The target is bacterial aspartate 1-decarboxylase.

Target sequence: MLRAFLRSKIHRATVTHVDVEYEGSLSLDEDLMTAAGLWPFERIDVWNVSNGERFSTYIIRGEKGSRQVGVYGAAGRKVKVGDIIIIAAYAYLEDDEVEFFTPKIVLMEEGNRIGRVK

Starting nanobody, numbered sequentially along the chain: EVQLAESGGGLVEPGGSLRLSCAASGRTSLLNDMGWGRQAPGKQRELVATITFFGKTDYVDSVKGRFTISRDNAKNTVYLQMNSLKPEDTAVYYCNARLLFPFGRTEESWGQGTQVTVSS

Every structure and binding outcome here is a prediction from computed complexes, with nothing measured.

The first step puts leucine in place of Ser29 and arginine in place of Thr106, and introduced into this binder, the pair is a large setback for predicted binding. In the baseline, here the starting design, Ser29 of CDR1 hydrogen-bonds to the target's Asp19, while Thr106 of CDR3 only grazes the target's Glu63. The mutant has no reliable modelled pose. Leucine cannot replace the serine hydroxyl, which may matter, but the two mutations cannot be judged separately.

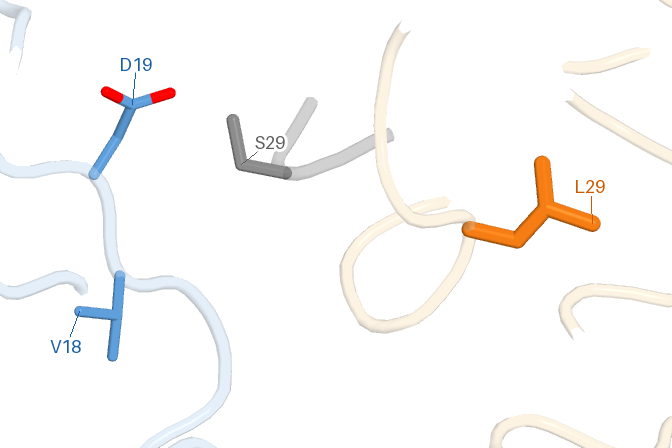
Leucine in place of Ser29, laid onto the earlier design's pose near target Val18 and Asp19, with the old side chain gray, the new one orange and target residues blue. Throughout, dashed lines are the polar contacts of just the one model drawn; the discussion ignores those that don't recur across predictions.

With tyrosine in place of Arg27 and valine in place of Phe101, predicted affinity falls far below the baseline. Arg27 of CDR1 forms a salt bridge with the target's Asp19, and both it and Phe101 of CDR3 rest against the target's Tyr22. The model cannot place the mutant with confidence. Losing the positive charge, the broad aromatic surface or both could be responsible.

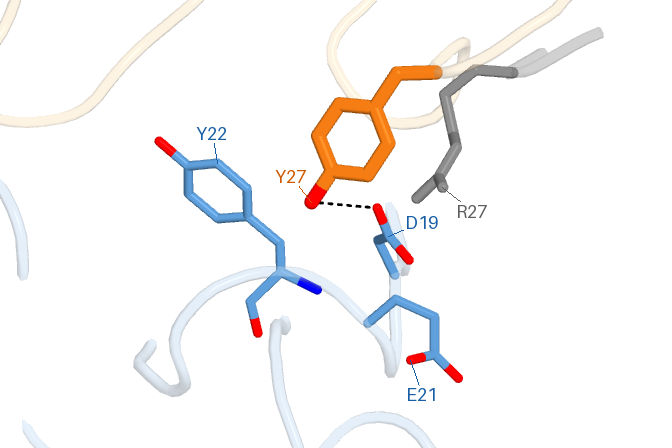
Tyrosine in place of Arg27, with target Asp19, Glu21 and Tyr22.

The effect of leucine in place of Phe103, judged against the baseline, is a large reduction in predicted binding. This CDR3 phenylalanine lies against the target's Gly24 and Ile60, and with leucine no dependable pose emerges. Glycine has no side chain, so a flat ring can lie close to its backbone. A shorter, branched leucine probably fits that surface poorly.

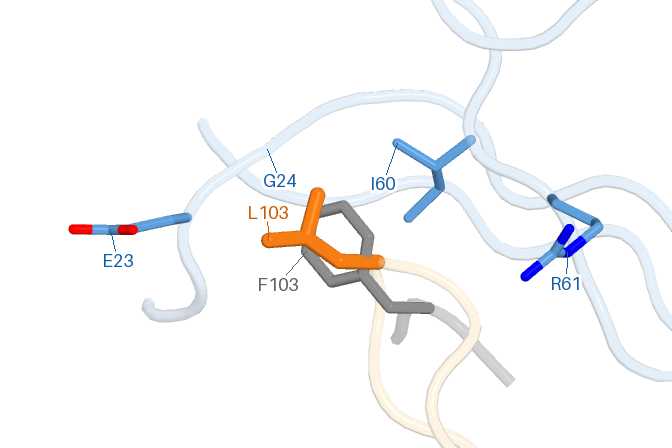
Leucine in place of Phe103, with target Glu23, Gly24, Ile60 and Arg61.

The next mutant carries tyrosine in place of Phe103, and its predicted binding is enhanced. The ring keeps its contacts with the target's Gly24 and Ile60, adds packing against Glu23 and Phe41, and hydrogen-bonds to Glu23. Tyrosine seems to suit a site that is partly hydrophobic and partly acidic, since it offers the same ring plus a hydroxyl. This design becomes the baseline.

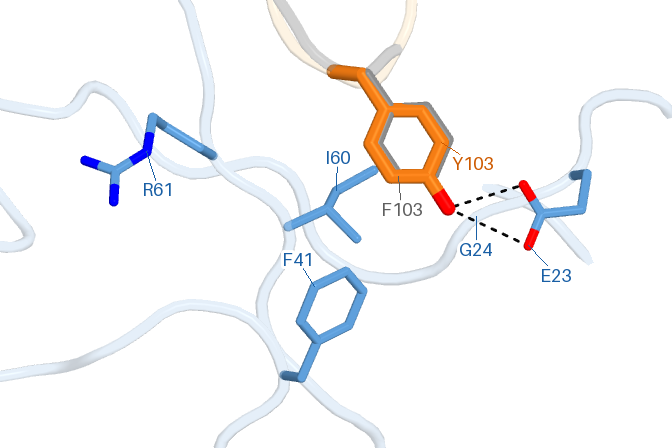
Tyrosine in place of Phe103, with target Glu23, Gly24, Phe41, Ile60 and Arg61.

Introduced together, isoleucine in place of Phe54 and isoleucine in place of Thr106 are a setback for predicted binding. Phe54 of CDR2 spans the target's Thr16, Arg67, Gly111 and Asn112, whereas isoleucine reaches only Arg67. Position 106 skims the target's Glu63 as before. The binder's Phe53 gains contact with target His17, and its Tyr103 a hydrogen bond to target Tyr58, evidently without compensating. The shrunken contact at 54 is the likelier cause, though it is not tested alone.

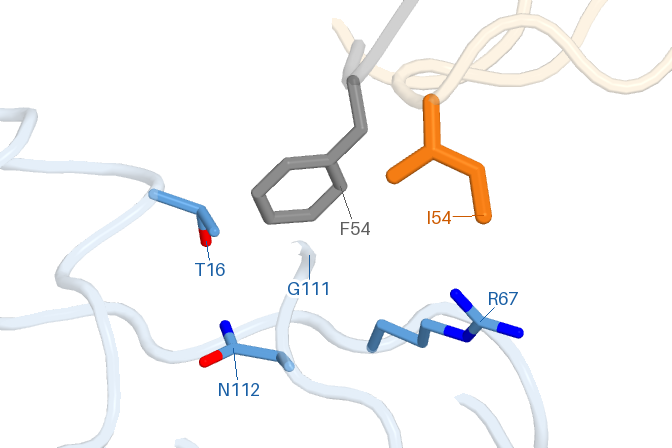
Isoleucine in place of Phe54, with target Thr16, Arg67, Gly111 and Asn112.

With leucine in place of Phe53, predicted affinity stays about level with the baseline. Either side chain at this CDR2 position sits against the target's Thr16, which suggests that a modest hydrophobic contact is enough and the ring is dispensable. The baseline keeps Phe53.

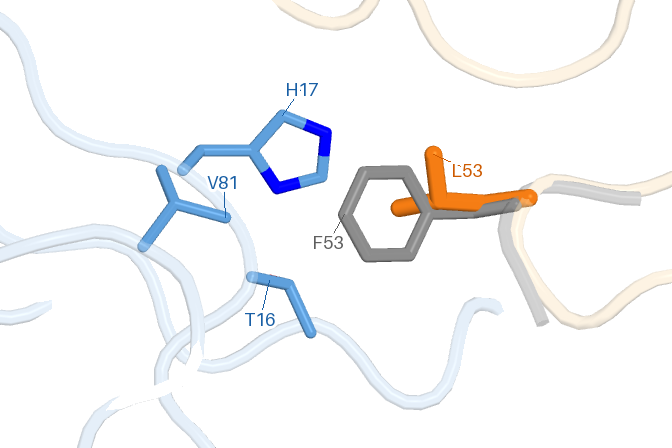
Leucine in place of Phe53, with target Thr16, His17 and Val81.

The effect of leucine in place of Pro102 is a steep reduction in predicted binding. The proline, in CDR3, nestles against the target's Tyr22 and Tyr72, while the mutant's pose is too uncertain to read. Proline stacks well on aromatic rings and also restricts the backbone, so leucine may spoil both the local fit and the shape of the loop.

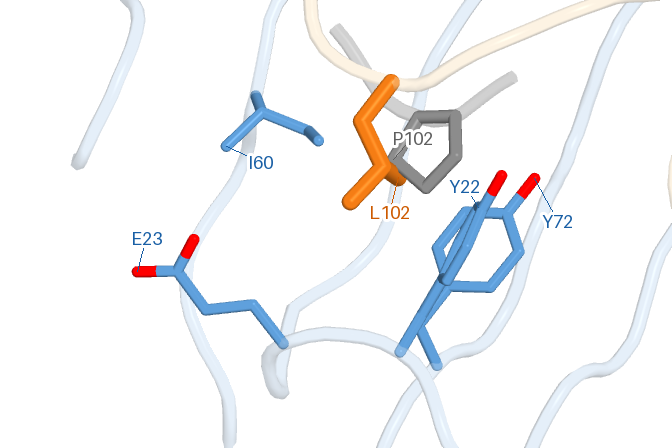
Leucine in place of Pro102, with target Tyr22, Glu23, Ile60 and Tyr72.

In the mutant with alanine in place of Ser29 and methionine in place of Phe101, predicted binding is greatly diminished. Alanine lacks the hydroxyl that bonds to the target's Asp19, and methionine puts a flexible chain where a ring meets the target's Tyr22. No convincing pose is found. Both positions have now appeared twice in large losses, but always alongside another mutation, so their shares remain unknown.

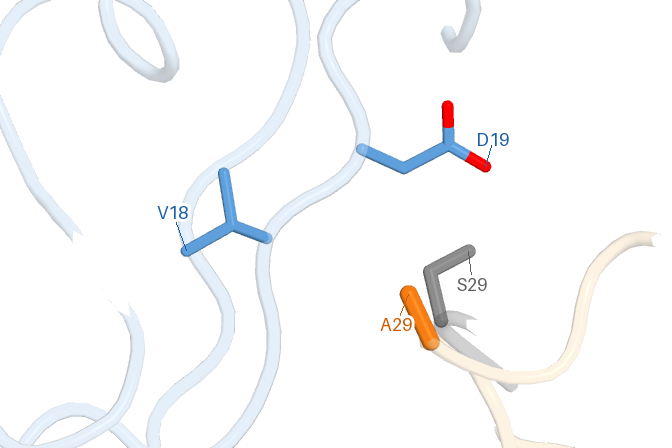
Alanine in place of Ser29, with target Val18 and Asp19.

Introduced into the baseline, tyrosine in place of Phe101 is a neutral change for predicted binding. The new ring leans on the target's Tyr22 as the old one does, and the hydroxyl finds no evident partner. Compare position 103, where the same exchange brings a new hydrogen bond: a hydroxyl appears to help when it has something to bond with. Phe101 stays.

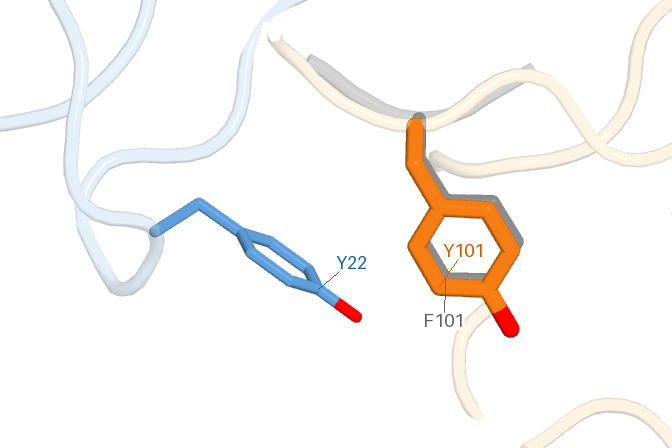
Tyrosine in place of Phe101, with target Tyr22.

With glutamine in place of Arg27 and tryptophan in place of Tyr103, predicted affinity drops sharply from the baseline. Glutamine is polar but uncharged, so it cannot keep the salt bridge to the target's Asp19. Tryptophan is bulkier than tyrosine and lacks its hydroxyl, which may disturb the fit around the target's Glu23, Gly24, Phe41 and Ile60. The model settles on no trustworthy pose, and either mutation could account for that.

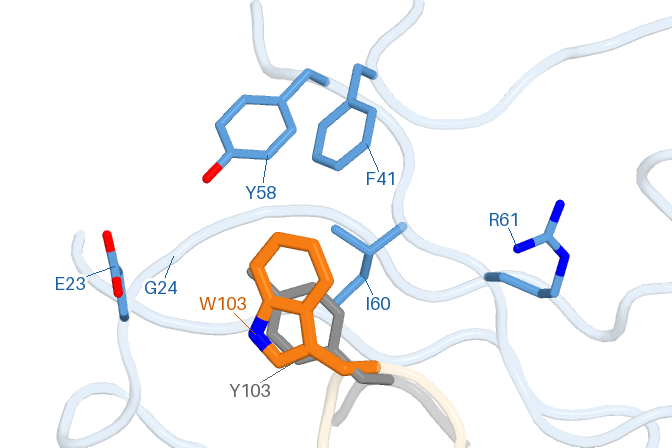
Tryptophan in place of Tyr103, with target Glu23, Gly24, Phe41, Tyr58, Ile60 and Arg61.

The joint effect of lysine in place of Arg98 and valine in place of Leu100 is a large reduction in predicted binding. In the baseline's CDR3, Arg98 forms a salt bridge with the target's Glu63, and Leu100 touches the target's Gln68. The mutant cannot be placed reliably. Both replacements keep the general chemistry but shorten the side chain, so lost reach or an altered loop shape is a possible explanation.

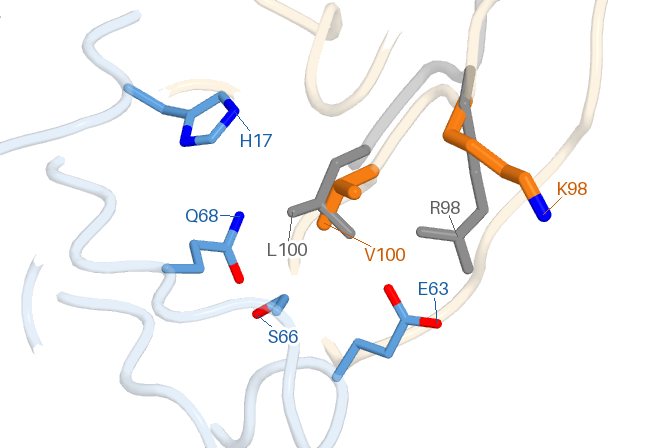
Valine in place of Leu100 and lysine in place of Arg98, with target His17, Glu63, Ser66 and Gln68.

The next mutant has tyrosine in place of Phe54 and leucine in place of Tyr103, and its predicted binding is severely diminished. Again there is no dependable pose. Leucine gives up the ring and the hydrogen bond to the target's Glu23, and since leucine at 103 causes a large loss by itself in an earlier step, it may suffice here. We therefore learn little about whether a hydroxyl at 54 fits near the target's Thr16, Arg67, Gly111 and Asn112.

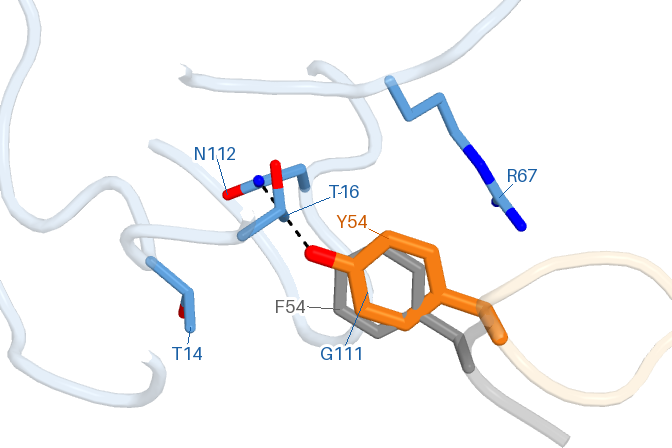
Tyrosine in place of Phe54, with target Thr14, Thr16, Arg67, Gly111 and Asn112.

Introduced together, lysine in place of Arg27 and glycine in place of Arg105 are an improvement for predicted binding. Lysine preserves the salt bridge to the target's Asp19 and the contact with Tyr22. Arg105 of CDR3 has no consistent partner on the target, whereas the glycine backbone hydrogen-bonds to the target's Glu63.

Other contacts shift too. The binder's Pro102 gains a backbone hydrogen bond to target Ser27, its Leu100 reaches target Ser66, and its Phe54 reaches target Thr14. Meanwhile the binder loses Arg98's salt bridge to Glu63, Phe101's packing against Tyr22 and Gly104's backbone bond to Arg61. Glycine's flexibility may let CDR3 settle differently, though neither mutation is isolated. Both pass into the new baseline.

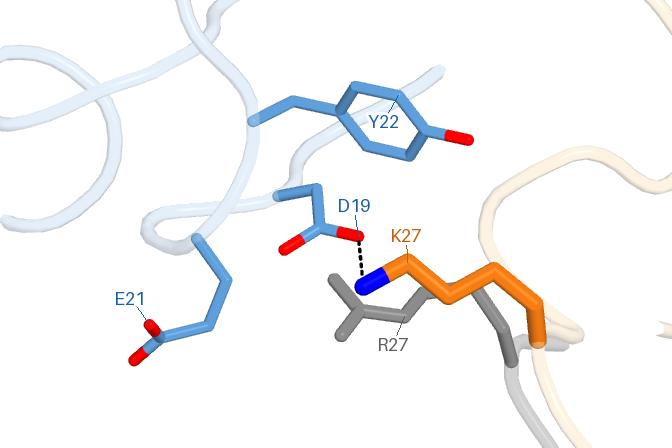
Lysine in place of Arg27, with target Asp19, Glu21 and Tyr22.

With arginine in place of Lys27 and glycine in place of Tyr103, predicted affinity is much lower than the baseline's. Arginine makes the same contacts as lysine, which points toward position 103. Glycine there gives up the hydrogen bond to the target's Glu23 and the packing against Glu23 and Ile60, making only a backbone bond to target Ser27. The binder's Gly104 regains its bond to target Arg61, but its Leu30 loses target Tyr22 and its Pro102 loses the bond to Ser27. Backbone bonds seem a poor substitute for the ring.

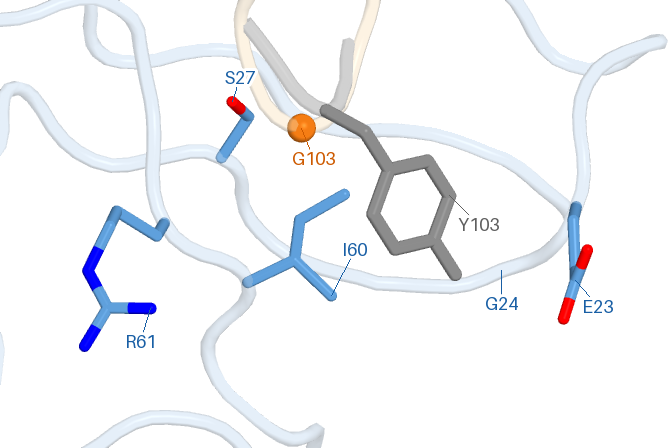
Glycine in place of Tyr103, with target Glu23, Gly24, Ser27, Ile60 and Arg61.

The effect of asparagine in place of Tyr103, judged against the baseline, is a reduction in predicted binding. Asparagine can donate hydrogen bonds, yet it makes none to the target's Glu23 and only brushes Ile60 and Arg61. The binder's Phe54 also loses contact with target Thr14. Polarity alone is apparently insufficient at 103 without tyrosine's length and flat surface.

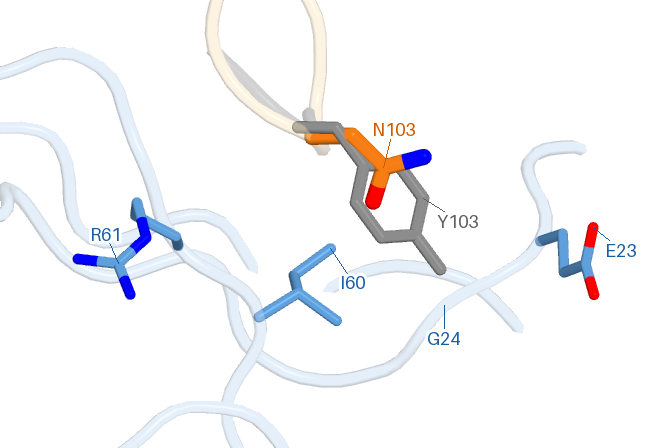
Asparagine in place of Tyr103, with target Glu23, Gly24, Ile60 and Arg61.

In the mutant with leucine in place of Phe53 and aspartate in place of Lys56, predicted binding is enhanced. Leucine keeps the contact with the target's Thr16 but not the one Phe53 makes with Val81 in this baseline. Lys56 of CDR2 has no lasting target contact, whereas aspartate forms salt bridges with the target's Arg67 and Arg113. The binder's Phe54 also gains contact with target Arg67 and loses Thr14. Because leucine at 53 is neutral on an earlier baseline, the gain probably comes from turning a positive charge into a negative one beside two arginines. Both mutations are kept.

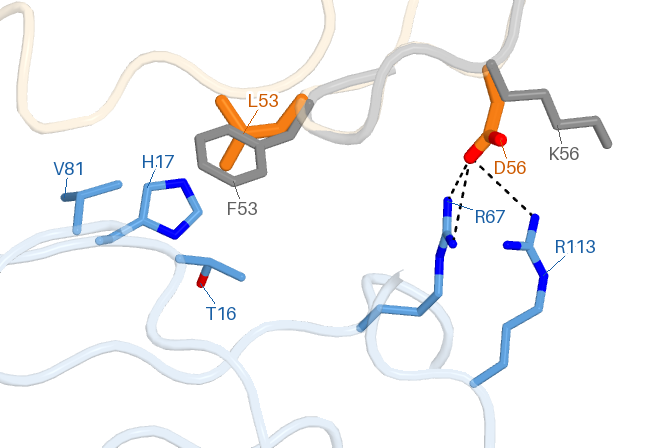
Leucine in place of Phe53 and aspartate in place of Lys56, with target Thr16, His17, Arg67, Val81 and Arg113.

This design is the best overall. It differs from the start at Lys27, Leu53, Asp56, Tyr103 and Gly105, has a confidently modelled interface, and is predicted to bind far better.

Final sequence: EVQLAESGGGLVEPGGSLRLSCAASGKTSLLNDMGWGRQAPGKQRELVATITLFGDTDYVDSVKGRFTISRDNAKNTVYLQMNSLKPEDTAVYYCNARLLFPYGGTEESWGQGTQVTVSS

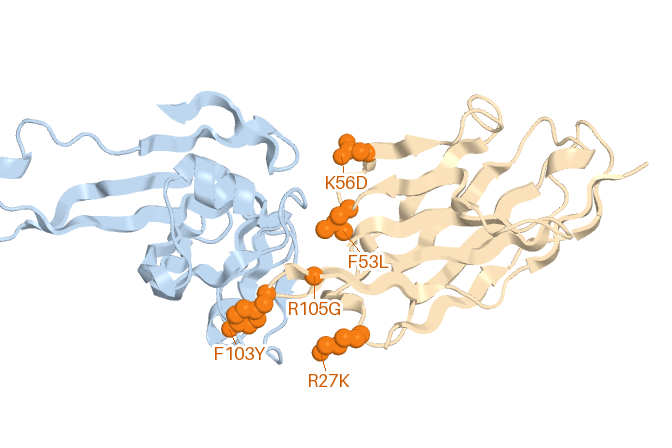
The whole final complex, with the target pale blue, the binder pale orange and the side chains that differ from the start as orange spheres.

For this target, the predictions most clearly favor two neighbors in CDR3: proline at 102 against the target's Tyr22 and Tyr72, and tyrosine at 103, covering the target's Ile60 and bonding to Glu23. They disfavor leucine at either position and asparagine at 103, and probably glycine or tryptophan at 103 as well. Binder position 101 accepts phenylalanine or tyrosine, and glycine at 105 accompanies a favorable backbone fit to the target's Glu63.

The predictions also favor matching the target's charges, with lysine or arginine at binder position 27 facing Asp19, and aspartate at 56 facing Arg67 and Arg113. In CDR2, phenylalanine at 54 appears useful for its broad contact, while leucine is enough at 53. On the weaker evidence of paired mutations, it seems best to avoid removing the charge at 27, the hydroxyl of Ser29 or the rings at 54 and 101, and to avoid shortening Arg98 and Leu100 together.